Mutating a minibinder against a DUF2442 domain-containing protein

Target, a DUF2442 domain-containing protein from Bacteroidota: MKFTETILDDEVKPVKVVKAELLSDFKIFLIFDDSHQQIVDFYDFLRFSKHESTRKFLNPALFQNFSIVNGNLNWNDYEMCFPIWDLYIGNIVK

Starting binder, 78 residues: SKKELLKEILKVIEEGDKEEAFKLMKKLGKLLEKNSSDKSLYRAFRIFLYYVIYVLDLGYEEEYVEKIKEKIKEIEND

Computed backbone of the complex, before any changes:
Amino acid sequence: MKFTETILDDEVKPVKVVKAELLSDFKIFLIFDDSHQQIVDFYDFLRFSKHESTRKFLNPALFQNFSIVNGNLNWNDYEMCFPIWDLYIGNIVK
Amino acid sequence: SKKELLKEILKVIEEGDKEEAFKLMKKLGKLLEKNSSDKSLYRAFRIFLYYVIYVLDLGYEEEYVEKIKEKIKEIEND
Repeated sequence: MKFTETILDDEVKPVKVVKAELLSDFKIFLIFDDSHQQIVDFYDFLRFSKHESTRKFLNPALFQNFSIVNGNLNWNDYEMCFPIWDLYIGNIVK
Repeated sequence: SKKELLKEILKVIEEGDKEEAFKLMKKLGKLLEKNSSDKSLYRAFRIFLYYVIYVLDLGYEEEYVEKIKEKIKEIEND
């Protein structure tokens, strides 16, 4: 799905990640506070990333060390973080 | 203040400095941790994440930079 201005216009309901479990090198299973479940694959984002501080997470040893901070995924104190709605719908990169 | 924060966000976007944008992303995230019920701050952080991730990092849809700035300015009216 393309990034579009409708994503910016939508009133996104407040959601929080309550569980995050690594399934494979770059796939994370998420459960949100409304019981919604999603599997997000970060591989395409990581391989297309143009910035060193995010691209380094193509190393699985670094990628696996995510945490939940304030209801959202977080890598290494905000070095990498994603809009929570994209995690909710599973749409990071096409 | 909200007004000052929004001006800082717009300045960073207008200057296009990737390192300053990543620093601001961290600043916004840490502010939101301390002010988790602040709806304007939440909106600002969410919109700024789209800028950092899609415009700066992936190089996607740079044509939307003006729309992102409009959405940031709208937060003043929250």

The site on the target includes nonpolar side chains (Phe45, Phe48, Phe82, Pro83), a loop carrying Lys50 and His51, another carrying Asp77 and Tyr78, and a stretch near the N-terminus around Leu8. The binder meets it mainly with helices 2 and 3. All structures and effects here come from a prediction model, so real binding may differ. Each variant is built on, and compared with, the best design so far, and every mutation is in the binder.

Problem. Could Lys39 to Phe with Glu61 to Pro give the binder a tighter hold on the target?

Solution. Yes, a tighter hold is predicted, and both mutations are carried forward. Lys39 in helix 3 has no steady contact, whereas Phe packs against target Glu11, and nearby binder Tyr42 gains target Pro14. Loop position 61 stays out of contact, though proline may stiffen it. Either mutation could be responsible.

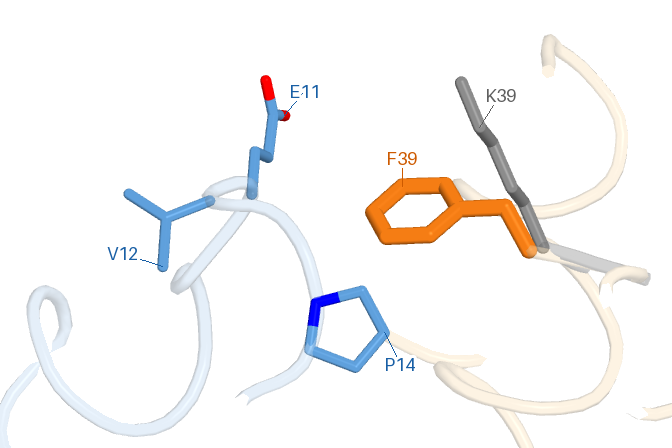
Lys39 to Phe near target Glu11, Val12 and Pro14, with the old side chain gray, the new one orange and target residues blue. Here and below, any dashes link polar atoms that lie close in one sampled model; only those that persist from model to model count as bonds in the text.

Problem. Say whether Arg46 to Gln with Leu56 to Asp hurts or helps binding.

Solution. Neither, by prediction, so the pair is set aside. In helix 3, Arg46 hydrogen-bonds to the backbone of target Ile7; Gln instead bonds to the backbone of target Ile84 and packs there. Asp56 adds a hydrogen bond to target His51, but binder Asp57 loses backbone bonds to that loop. Gains and losses may cancel.

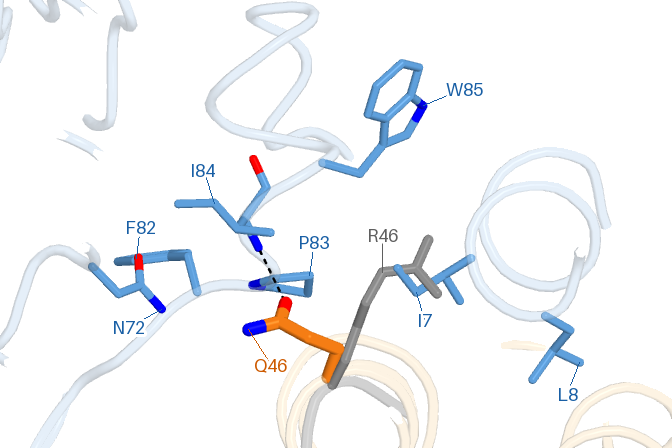
Arg46 to Gln with target Ile7, Pro83 and Ile84.

Problem. What's the verdict on Met25 to Tyr with Lys30 to Phe?

Solution. Unfavourable, with much weaker binding expected. In helix 2, Met25 only grazes the target, while Tyr reaches target Tyr78 and Cys81. Phe30 still packs on target Tyr78 but cannot keep lysine's salt bridge to target Asp77, and binder Lys26 loses its bridge too. Leaving that acid unpartnered probably outweighs the added packing.

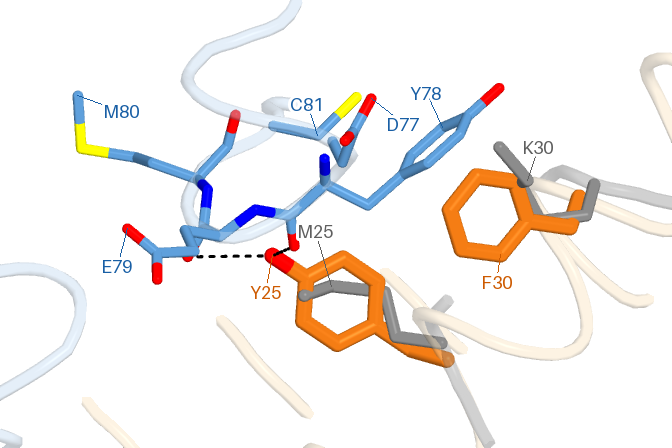
Met25 to Tyr and Lys30 to Phe with target Asp77, Tyr78 and Cys81.

Problem. Is the variant with Tyr60 to Trp and Lys71 to Gln worth pursuing?

Solution. Not for binding, which is computed to be unchanged. Loop residue Trp60 keeps tyrosine's packing on target Phe3 but drops its hydrogen bond to the target Lys94 backbone. In helix 4, Gln71 trades contact with target Leu8 and a salt bridge to Asp9 for packing on Ile7. These contacts appear dispensable.

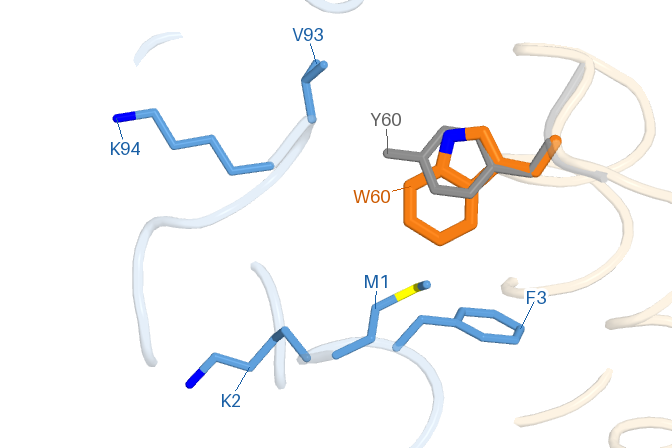
Tyr60 to Trp with target Phe3 and Lys94.

Problem. Could Lys30 to Glu with Gly59 to Trp tighten the binder's hold?

Solution. No, the modelled hold is far looser. Glu30 replaces the salt bridge to target Asp77 with a like charge beside it, and loses packing on target Tyr78. Trp59 gains packing on target Lys50, though it may strain a loop suited to glycine. Repulsion is a likely cause, consistent with the earlier loss of Lys30.

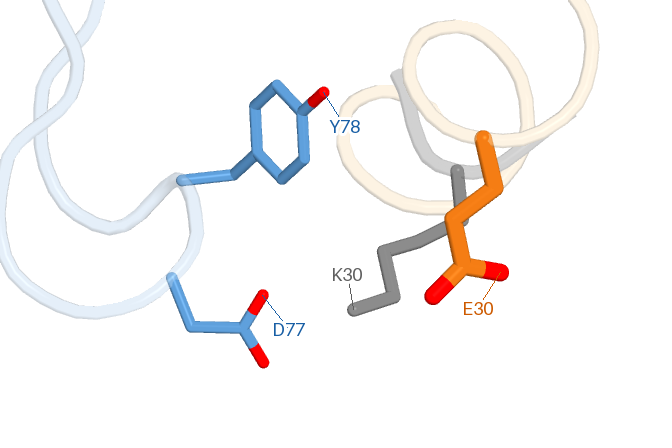
Lys30 to Glu with target Asp77 and Tyr78.

Problem. Say whether Phe22 to Tyr with Glu33 to Asn helps or hurts.

Solution. It hurts predicted binding. In helix 2, Tyr22 keeps phenylalanine's contact with target His51 but loses Thr54. The shorter Asn33 still hydrogen-bonds to target Tyr78 and adds a bond to Asn70, yet gives up packing on Val69. Binder Lys26 also loses its bridge to target Asp77, which may contribute.

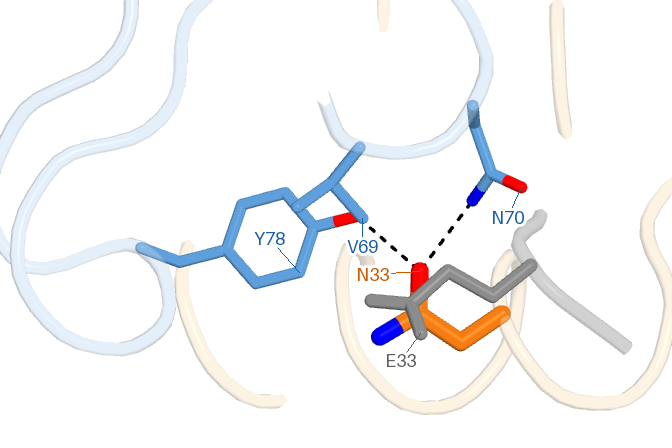
Glu33 to Asn with target Val69, Asn70 and Tyr78.

Problem. What's the verdict on Lys71 to Arg with Glu74 to Ile?

Solution. Neutral, with binding predicted to stay level. Arg71 keeps the positive charge and the packing on target Leu8, while the salt bridge moves from target Asp9 to Asp10. Position 74, also in helix 4, makes no steady contact either way.

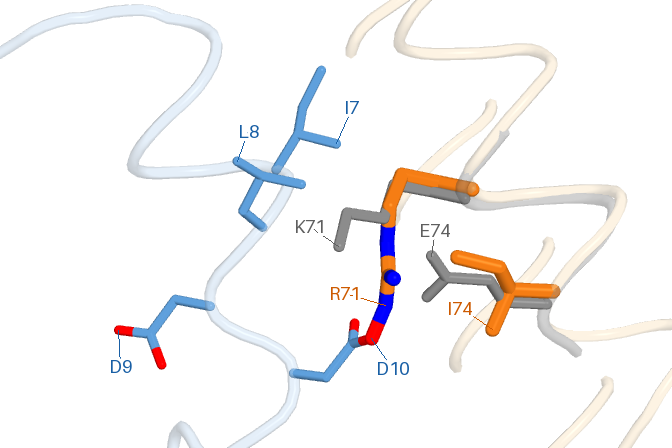
Lys71 to Arg and Glu74 to Ile near target Leu8, Asp9 and Asp10.

Problem. Is the variant with Glu19 to Asp and Ile47 to Met worth pursuing?

Solution. Not for binding, which is expected to stay similar. Shortening Glu19 in helix 2 costs its hydrogen bond to target His51. In helix 3, the longer Met47 packs on target Leu8, which isoleucine only brushes. The effects may be minor or offsetting.

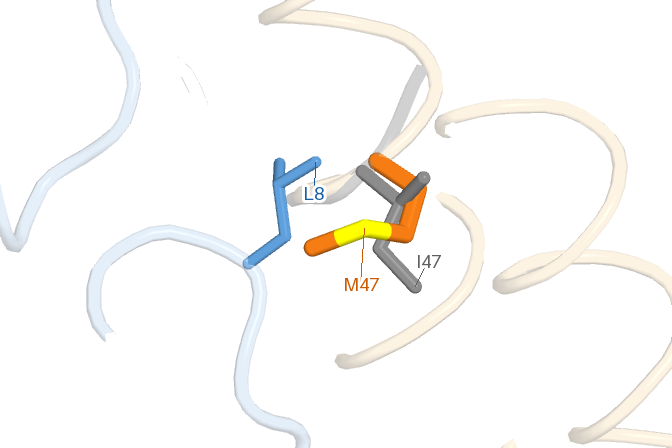
Ile47 to Met with target Leu8.

Problem. Could Tyr50 to Gly with Tyr64 to Thr give a tighter hold?

Solution. No, a looser one is predicted. Tyr50 in helix 3 packs among target Phe3, Ile7, Leu8 and Pro83 and hydrogen-bonds to Asp86. Glycine loses nearly all of this and tends to destabilise helices. Thr64 in helix 4 keeps contact with target Phe3 and adds Thr4, so the missing ring at 50 is the likelier cause.

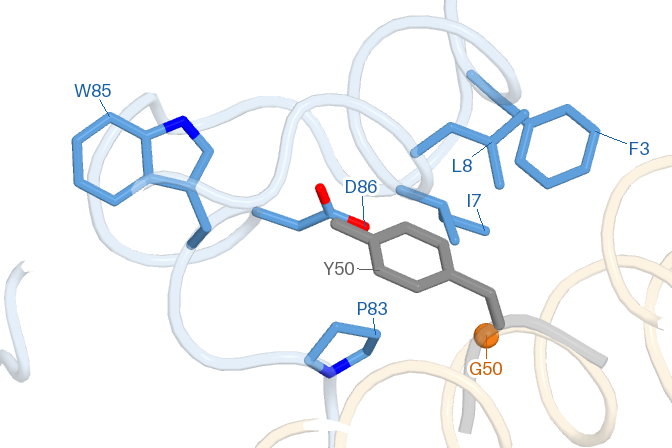
Tyr50 to Gly with target Ile7, Leu8, Pro83 and Asp86.

Problem. Say whether Glu33 to Tyr with Ile53 to Met hurts or helps.

Solution. It hurts, according to the model. Tyr33 packs on target Val69 and Asn70 but loses glutamate's hydrogen bond and packing with Tyr78. Met53 in helix 3 keeps target Phe45 and adds Thr54 and Cys81, while binder Asp57 loses its contact with that phenylalanine. Either mutation may disturb the fit.

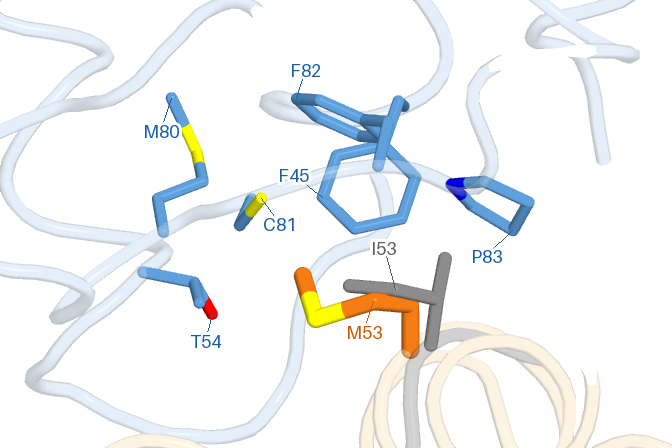
Ile53 to Met with target Phe45, Thr54 and Cys81.

Problem. What's the verdict on Arg46 to Gln with Asp57 to Asn?

Solution. Favourable: predicted binding improves, and both mutations join the best design so far. Gln46 again switches from target Ile7 to Ile84, and binder Leu49 gains target Phe82. Asn57, in helix 3, keeps aspartate's packing and its bonds to target Thr54 and the Lys50 backbone, but sheds other hydrogen bonds. A neutral amide may be easier to bury beside target Phe45. Gln46 brought no gain alongside Asp56, but neither mutation is tested alone.

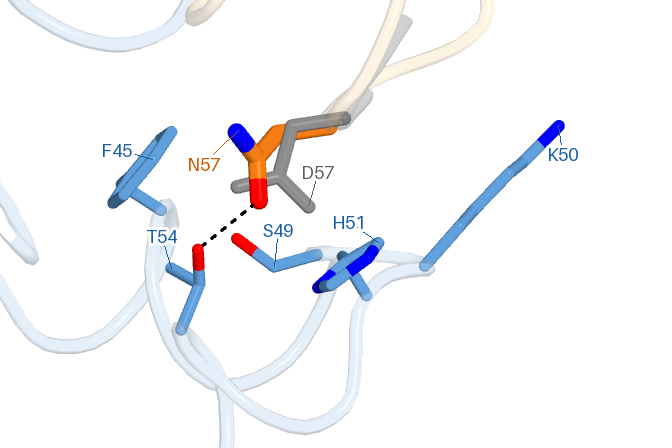
Asp57 to Asn with target Phe45, Ser49, Lys50, His51 and Thr54.

Problem. Is the variant with Leu56 to Asp and Leu58 to Pro worth pursuing?

Solution. No, it is predicted to bind worse. Position 56 only skims the target either way. Leu58, at the end of helix 3, rests on target Phe45 and Phe48; proline loses that packing and may distort the helix. Binder Tyr54 also loses its bond to the target Ile92 backbone.

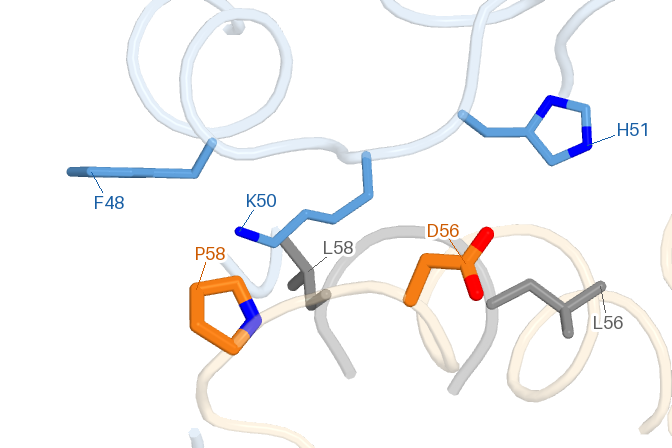
Leu58 to Pro and Leu56 to Asp near target Phe48, Lys50 and His51, with the old binder laid onto the new pose.

Problem. Could Tyr42 to Trp with Asn57 to Leu tighten the hold?

Solution. No, the computed hold stays similar. The larger Trp42 in helix 3 extends packing from target Pro14 to Val12 and Ile84. Leu57 loses the hydrogen bond to target Thr54, but packs on Phe45 and His51 and keeps the backbone bond to Lys50. Nonpolar contact may compensate for the lost bond.

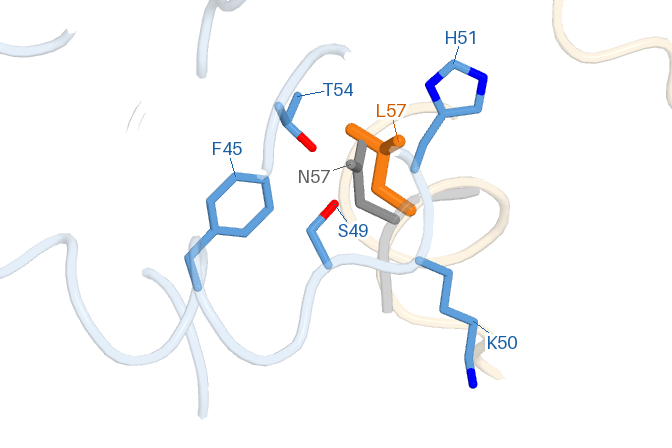
Asn57 to Leu with target Phe45, Lys50, His51 and Thr54.

Problem. Say whether Phe22 to Asp with Ile53 to Val helps or hurts.

Solution. Neither, in the prediction. Asp22 abandons phenylalanine's packing on target His51, while binder Lys18 gains a hydrogen bond to target Ser53. Val53, branched like isoleucine, keeps target Phe45 and Phe82 and adds Pro83. The ring at 22 seems unnecessary here.

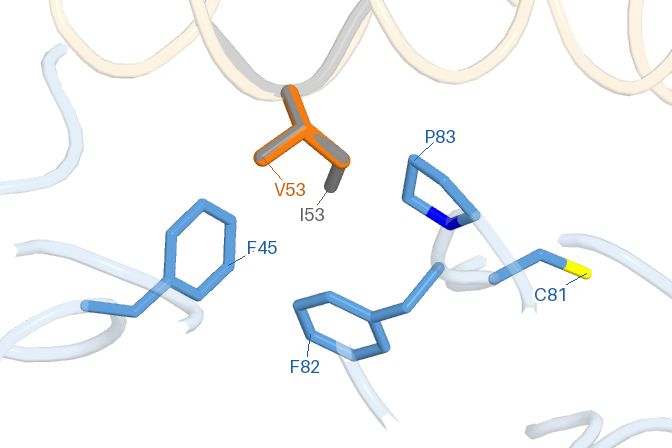
Ile53 to Val with target Phe45, Phe82 and Pro83.

Problem. What's the verdict on Lys26 to His with Leu58 to Phe?

Solution. Unfavourable, with weaker modelled binding. In helix 2, the mostly uncharged His26 replaces the salt bridge to target Asp77 with a hydrogen bond. Phe58 keeps leucine's partners and adds target Ser49, but binder Tyr54 loses target Ile92, and binder Asn57 loses target Phe45. Lost charge, extra bulk or both could be responsible.

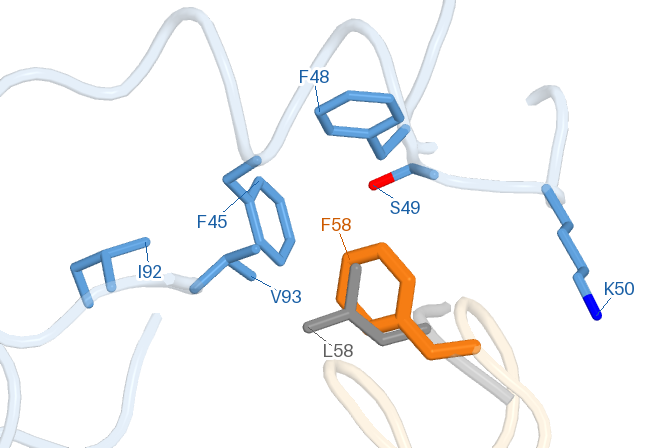
Leu58 to Phe with target Phe45, Phe48 and Ser49.

Problem. Is the variant with Leu49 to His and Ile68 to Thr worth pursuing?

Solution. No, it is expected to bind far worse. His49 in helix 3 keeps leucine's contacts with target Cys81, Phe82 and Pro83, even adding a hydrogen bond to the Phe82 backbone. However, binder Tyr50 loses target Pro83 and Asp86. A polar ring probably suits this nonpolar patch poorly. Position 68 in helix 4 has no steady target contact, but threonine could weaken the binder's fold.

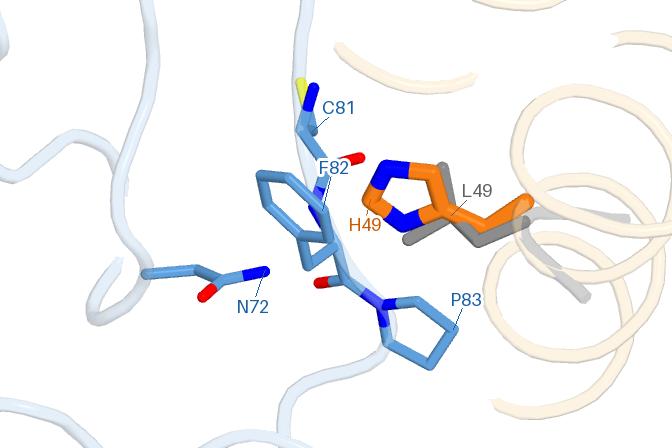
Leu49 to His with target Cys81, Phe82 and Pro83.

Problem. Could Leu32 to Ile with Leu58 to Ile give a tighter hold?

Solution. No, the predicted hold loosens. Position 32 in helix 2 still only grazes target Asn70, and Ile58 still packs on target Phe45 and Phe48. The contacts do not explain the loss; isoleucine's branching near the backbone may suit these helices less well.

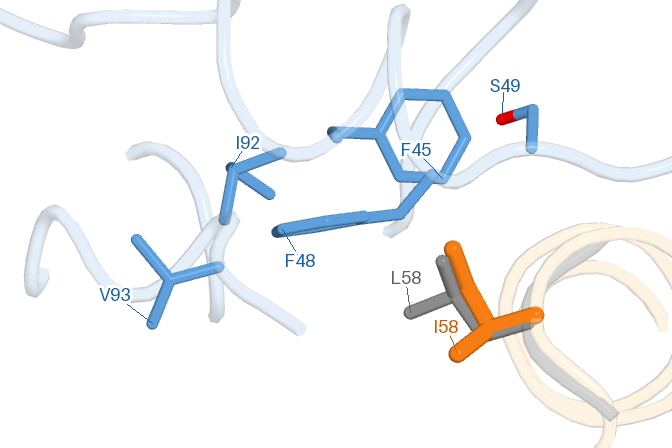
Leu58 to Ile with target Phe45 and Phe48.

Problem. Say whether Ile53 to Val with Glu63 to Arg hurts or helps.

Solution. Neither; computed binding is about the same. Val53 again preserves packing on target Phe45 and Phe82, and position 63 in helix 4 has no steady target contact with either charge.

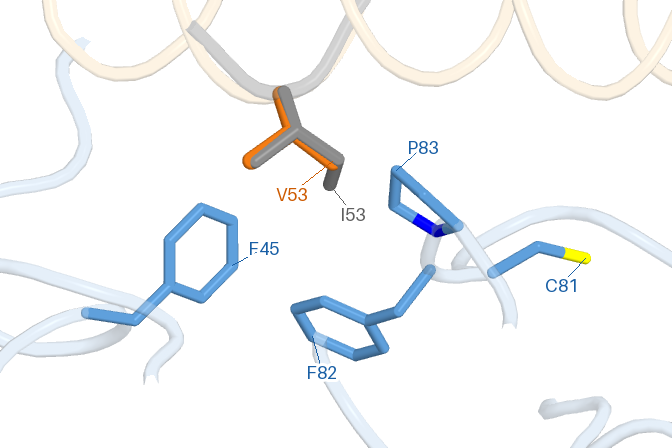
Ile53 to Val with target Phe45 and Phe82.

The best design overall carries Lys39 to Phe, Arg46 to Gln, Asp57 to Asn and Glu61 to Pro. It is predicted to bind far better than the start, with a confidently modelled interface.

Final binder: SKKELLKEILKVIEEGDKEEAFKLMKKLGKLLEKNSSDFSLYRAFQIFLYYVIYVLNLGYPEEYVEKIKEKIKEIEND

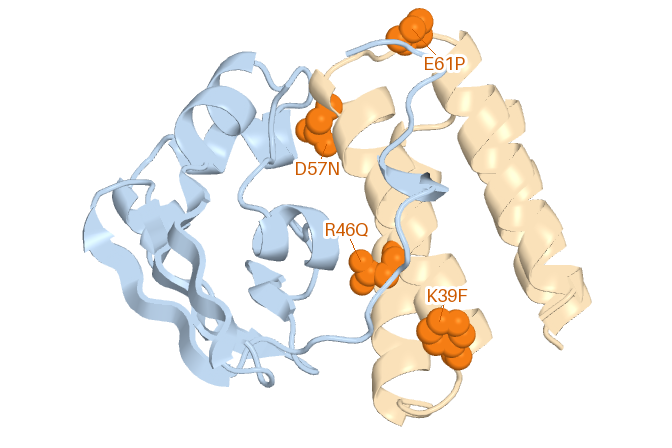
The final complex, with the target pale blue, the binder pale orange and side chains that differ from the start as orange spheres.

Since the mutations come in pairs, lessons about single positions are inferences. Along binder helix 3, the predictions favor Leu49 against target Cys81, Phe82 and Pro83, Ile or Val at 53 against target Phe45 and Phe82, and Leu58 against target Phe45 and Phe48. Binder Tyr50 and Tyr54 supply rings that also hydrogen-bond to target Asp86. Gln46 with an uncharged residue at 57 is favored, as is Phe39 with Pro61.

Along binder helix 2, the predictions favor positive charge at Lys26 and Lys30 for target Asp77, and Glu33 for target Tyr78. Binder positions 19, 22, 60 and 71 look more forgiving. They argue against removing or reversing the charge facing target Asp77, stripping away Tyr50, putting a polar ring at 49, or replacing Leu58, even with isoleucine.